Fitting a nanobody to a Streptomyces DUF1857 protein

How do you cover an oily patch without stranding the charges around it? This site on a DUF1857 domain-containing protein from Streptomyces mixes hydrophobic side chains with glutamates and arginines, and burying a charge without a partner is costly. Every structure and binding effect here is a computer's informed guess, and none has been measured.

Target: MAIIISHSALINDSTTDDQDGISYDALWETLIRKAEYPVDYVAQISECRIVERYPDGFLREAVFFGKDIVRERVTPRRDQWRIDFEVMDDPRFTAVINELDQDPEGRFRYTVSVVLSERSAKRITEVEGLLAETDAGVLETARQTAETLRKVTLDTAAA

Starting nanobody: QVQLVESGGGLVQAGDSLRLSCAASGLTISDYNMGWFRQAPGREREFVASIRRSGTTIYGTDSVKGRFAISRDNAKNTMYLQMNSLKPEDTAVYYCAASSGGYFLLGFDYWGQGTQVTVSS

Numbering runs sequentially along each chain, with no antibody scheme. Each variant makes two replacements in the reference, the best nanobody so far, so their individual effects are inferences.

1. Problem: Nanobody Arg53, in CDR2, grazes target Ala43, Gln44 and Phe65, while Leu106, in CDR3, rests on target Phe93 and Thr134. Will R53F and L106K let the binder engage more strongly? Solution: No, far less strongly, the model predicts, and the starting design remains the reference. No reliable pose emerges. Lysine may bring an unpaired charge into a greasy spot.

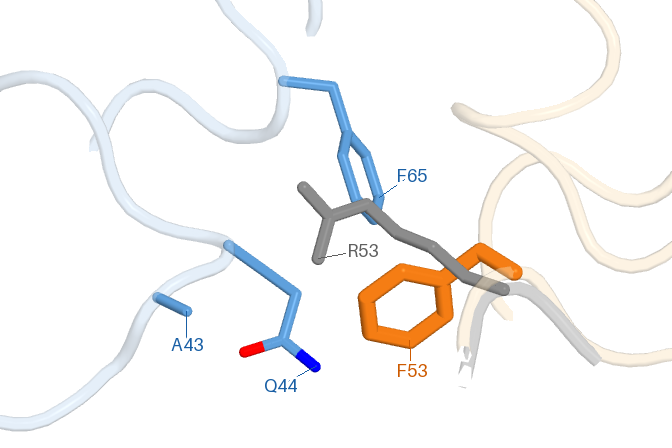
R53F, laid onto the earlier pose near target Ala43, Gln44 and Phe65, with the old side chain gray, the new one orange and target residues blue. Throughout, dashed lines are the polar contacts of just the one model drawn; only those that persist from model to model count as bonds in the text.

2. Problem: Arg52 forms salt bridges with target Glu133 and Glu140, and Gly102 skims target Phe64, Asp68, Val70 and Arg92. What is the predicted effect of R52N and G102D on binding? Solution: Strongly negative, so both are dropped. The model cannot place this variant with confidence. Removing a positive charge and adding a negative one probably suits this acidic neighborhood poorly.

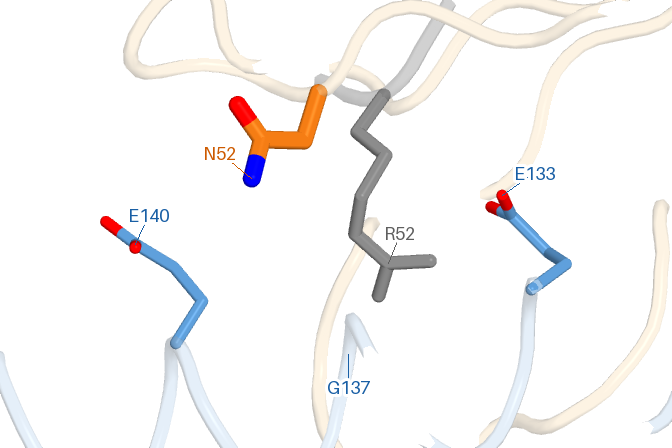
R52N with target Glu133, Gly137 and Glu140.

3. Problem: Tyr103 lies against target Phe64, Phe93 and Val96, and Gly107 just reaches target Arg123. Could Y103F and G107D give a tighter hold? Solution: Yes, a tighter hold is predicted, and this becomes the reference. Phe103 moves to target Gln44 and Thr141, while Asp107 meets target Arg92 and forms a salt bridge with Arg119. An acid plausibly suits this basic patch, though the shifted ring may also contribute.

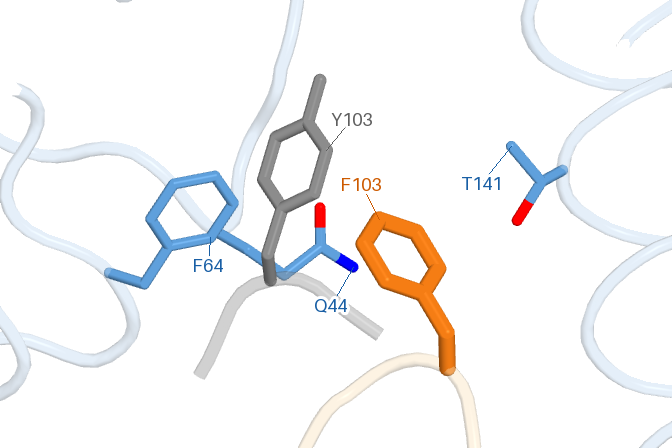
Y103F with target Gln44, Phe64 and Thr141, the old binder laid onto the new pose.

4. Problem: Tyr59 brushes target Ala132, and Phe104 nestles against target Phe93, Val114 and Val138. Will Y59M and F104V strengthen engagement? Solution: No, modelled engagement weakens, and the reference stands. Met59 only grazes target Gly129, and Val104 keeps just Phe93. Valine is probably too short to span the hydrophobic patch.

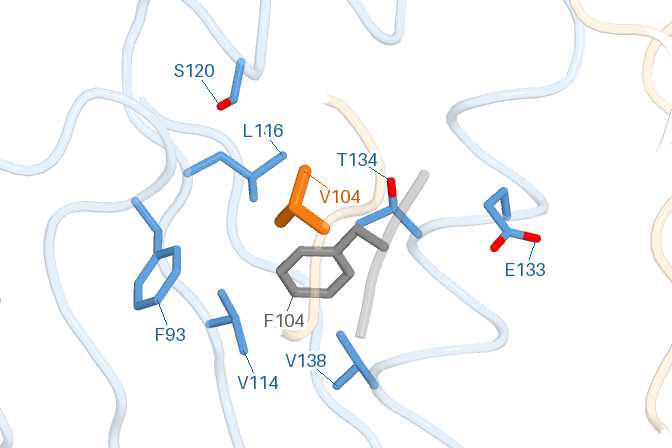
F104V with target Phe93, Val114, Val138 and their neighbors.

5. Problem: Tyr59 still sits at the edge, while Leu106 now touches target Ser120, Ile124 and Thr134, its backbone hydrogen-bonded to Arg123. What do Y59T and L106H do to binding? Solution: The predicted effect is strongly negative, and neither is kept. Thr59 finds no lasting partner, and His106 retains only Thr134. A polar ring seems a poor substitute for an aliphatic side chain here.

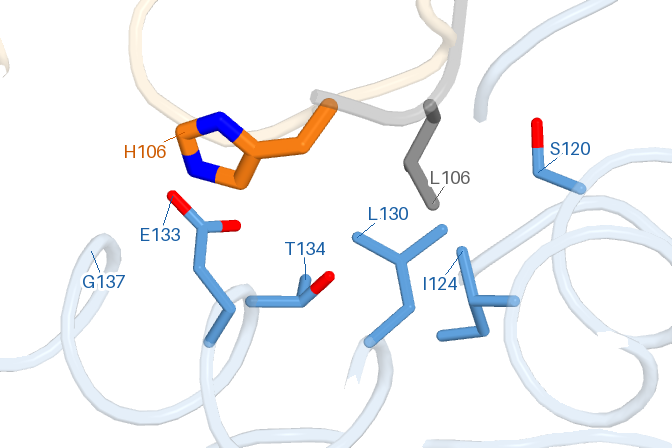
L106H with target Ser120, Ile124, Thr134 and their neighbors.

6. Problem: Arg52 bridges the target's Glu133 and Glu140, and Phe103 leans on its Gln44 and Thr141. Could R52V and F103I tighten the hold? Solution: No, the computed hold is far looser, so the reference stays. There is no trustworthy pose to inspect, but valine cannot form salt bridges, and isoleucine lacks the ring's broad face.

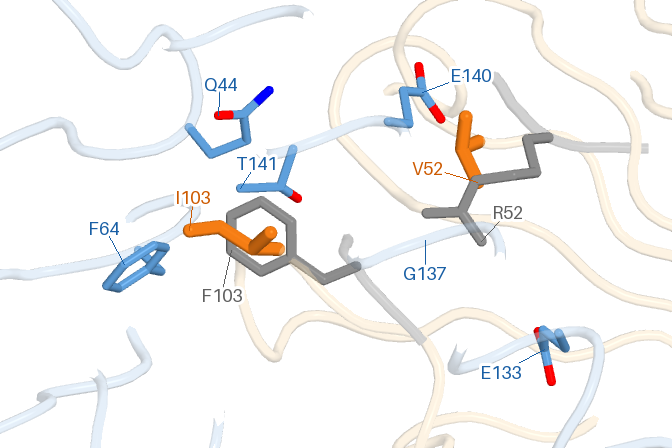
F103I and R52V with target Gln44, Phe64, Glu133, Gly137, Glu140 and Thr141.

7. Problem: Ser99 has no stable target contact, and Phe108 only skims target Arg123 and Leu130. Will S99T and F108D make the binder engage more strongly? Solution: Yes, more strongly in the prediction, and both carry forward. Thr99 also lacks a partner, but Asp108 pairs with target Lys67, despite nearby Asp68. Trading an underused ring for a salt bridge may help, as may changed contacts elsewhere in CDR3.

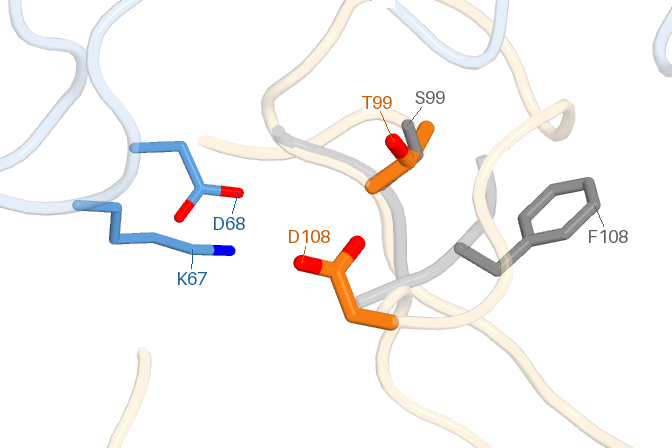
F108D and S99T with target Lys67 and Asp68, the old binder laid onto the new pose.

8. Problem: Arg52 holds target Glu133 and Glu140, and Asp108 pairs with target Lys67. How do R52N and D108F affect binding? Solution: Very negatively, by the model's estimate, and both are discarded. The pose shifts, Asn52 manages only a hydrogen bond to Glu133, and Phe108 makes no persistent contact. Losing charge pairs at both positions is the likely cause.

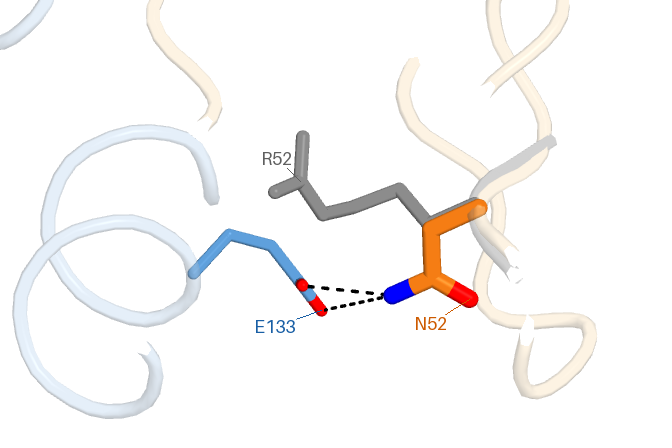
R52N with target Glu133, the old binder laid onto the new pose.

9. Problem: In CDR2, Thr56 grazes target Glu140, and Ile58 covers target Glu133 and Ala136. Could T56S and I58V give a tighter hold? Solution: No, the predicted hold stays similar, and the reference is unchanged. Ser56 hydrogen-bonds to Glu140, and Val58 keeps isoleucine's partners. These positions appear to tolerate modest trimming.

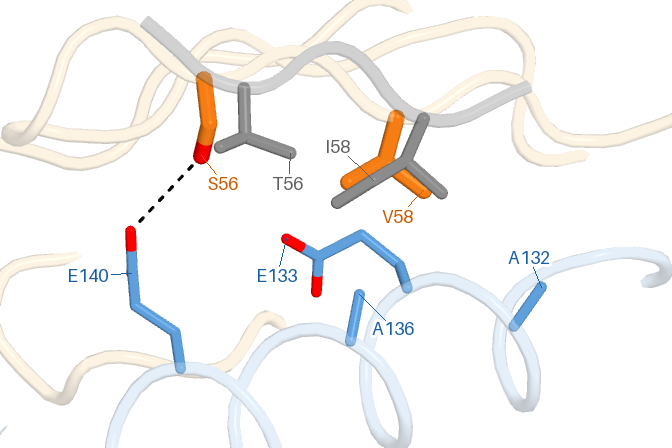
I58V and T56S with target Ala132, Glu133, Ala136 and Glu140.

10. Problem: Gly102 makes no consistent contact, and Leu106 now rests on target Pro91 and Arg92. Will G102M and L106V strengthen engagement? Solution: Yes, stronger engagement is expected, making this the reference. Met102 reaches target Phe93, Val114, Gly137, Val138 and Thr141, while Val106 settles against target Arg123. Flexible methionine plausibly fills hydrophobic space that glycine cannot.

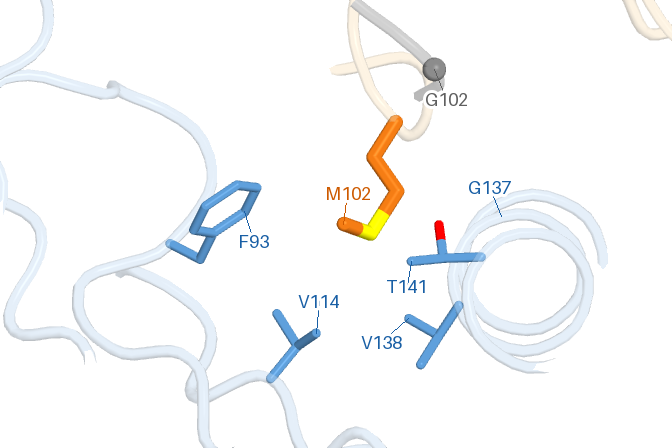
G102M with target Phe93, Val114, Gly137, Val138 and Thr141.

11. Problem: Arg53 lightly touches target Gln44, and Met102 occupies the patch around target Phe93 and Val114. What is the effect of R53N and M102Y? Solution: Negative for predicted binding, so neither is adopted. Asn53 still brushes Gln44, but Tyr102 contacts only Phe93. A rigid ring probably cannot follow the contours that methionine does.

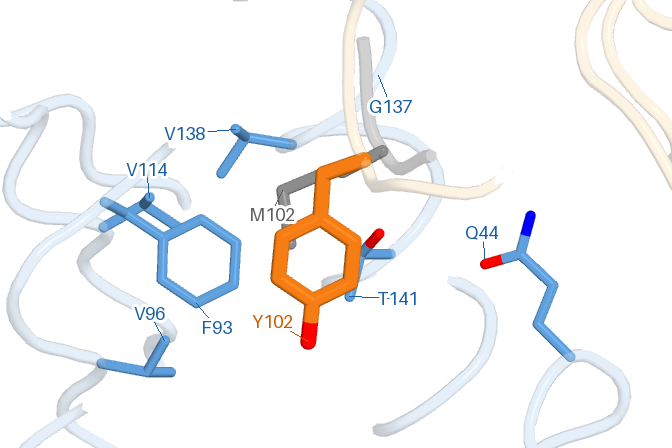
M102Y with target Phe93, Val114, Val138 and their neighbors.

12. Problem: Leu105 lies across target Pro91, Arg92, Arg119 and Ser120, and Asp109 forms a salt bridge with Arg92. Could L105S and D109E tighten the hold? Solution: No, the modelled hold is much the same, and the reference stays. Glu109 preserves the bridge, while Ser105 touches only Arg92. The contacts do not explain why shedding leucine's bulk costs so little.

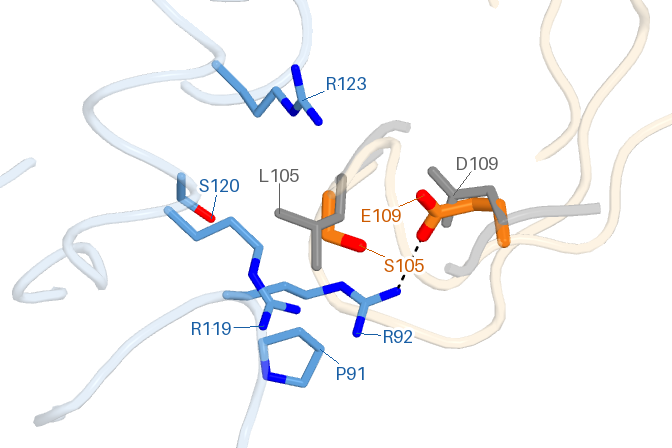
L105S and D109E with target Pro91, Arg92, Arg119, Ser120 and Arg123.

13. Problem: Gly101 skims target Arg92. Phe103 now sits among target Arg92, Phe93, Leu116, Ser120 and Thr134, its backbone bonded to Arg92. Will G101N and F103Y let the binder engage more strongly? Solution: No, less strongly as computed, and both are dropped. Asn101 gains a backbone hydrogen bond to Arg92, but Tyr103 loses its own and trades Leu116 and Ser120 for target Gly137 and Val138. The added hydroxyl may fit poorly in phenylalanine's niche.

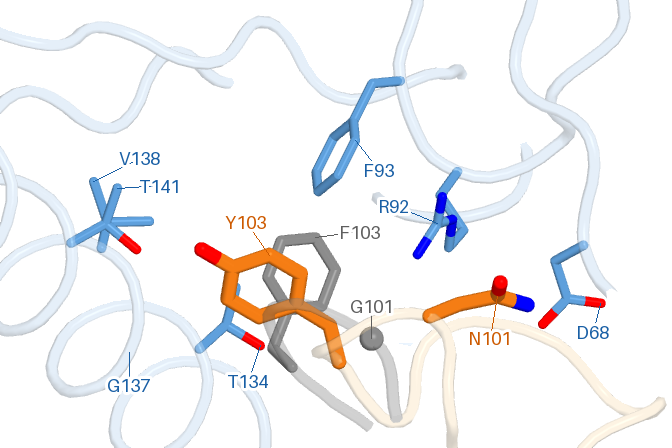
F103Y and G101N with target Arg92, Phe93, Thr134, Gly137, Val138 and their neighbors.

14. Problem: Arg52 pairs with target Glu133 and Glu140 and touches Ala136, while Arg53 grazes target Gln44. What do R52A and R53N do to binding? Solution: The prediction is strongly negative, leaving the reference in place. Ala52 loses steady contact, and Asn53 merely skims target Gln44 and Gln144. Since R53N also appears in the milder setback of variant 11, the lost salt bridges probably matter most.

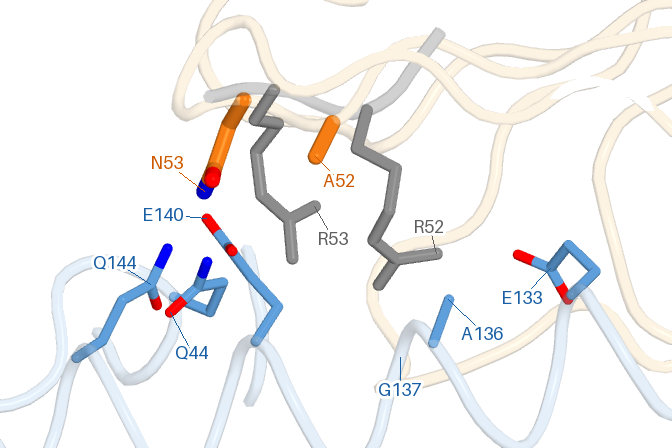
R52A and R53N with target Gln44, Glu133, Ala136, Gly137, Glu140 and Gln144.

15. Problem: Ser50 brushes target Glu133, which Arg52 bridges along with Glu140. Could S50H and R52T give a tighter hold? Solution: No, a far looser hold is predicted, and neither is retained. His50 hydrogen-bonds to Glu133 and Thr52 to Glu140. Neutral hydrogen bonds apparently cannot stand in for arginine's charge.

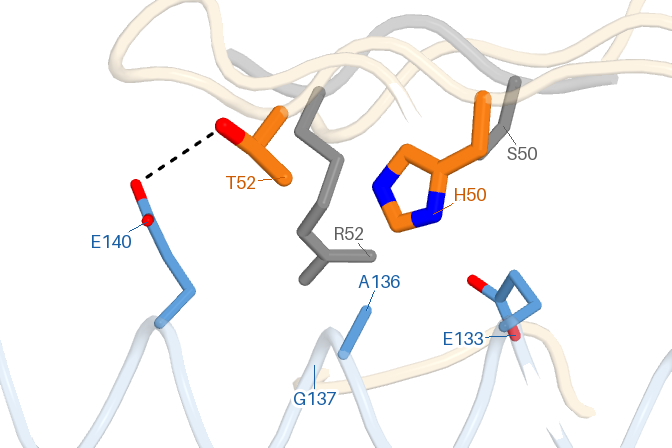
R52T and S50H with target Glu133, Ala136, Gly137 and Glu140.

The best design is variant 10, carrying S99T, G102M, Y103F, L106V, G107D and F108D. It is predicted to bind far better than the start, with a confidently modelled interface.

Final nanobody: QVQLVESGGGLVQAGDSLRLSCAASGLTISDYNMGWFRQAPGREREFVASIRRSGTTIYGTDSVKGRFAISRDNAKNTMYLQMNSLKPEDTAVYYCAATSGMFFLVDDDYWGQGTQVTVSS

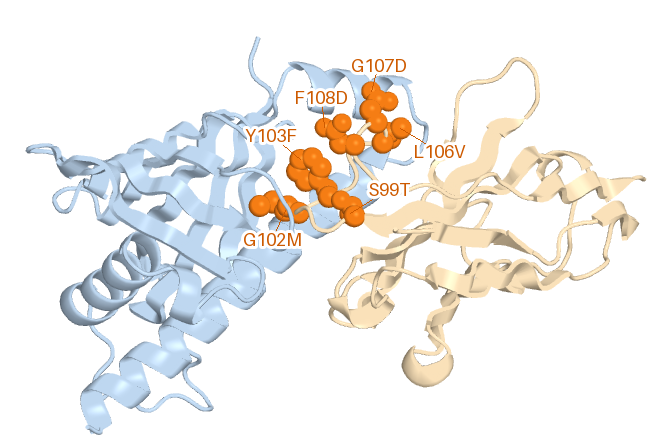
The final complex, with the target pale blue, the binder pale orange and side chains that differ from the start as orange spheres.

So what does this target want? Above all, the predictions favor arginine at nanobody position 52, facing target Glu133 and Glu140. Every variant that replaces it fares far worse, although each also carries another replacement.

In CDR3, they favor flexible methionine at 102 and phenylalanine at 103 around target Phe93, phenylalanine at 104, and an aliphatic residue at 106. Acids at 107 to 109 complement the target's arginines: in the final model, Asp107 pairs with Arg119 and Arg123, Asp108 with Arg119, and Asp109 with Arg92. Framework Phe37 and Phe47, unchanged throughout, cover the target from Val127 to Leu130.

Positions 56, 58 and 105 appear to tolerate smaller side chains. The predictions argue against tyrosine at 102 or 103, valine at 104, lysine or histidine at 106, and any neutral stand-in for Arg52.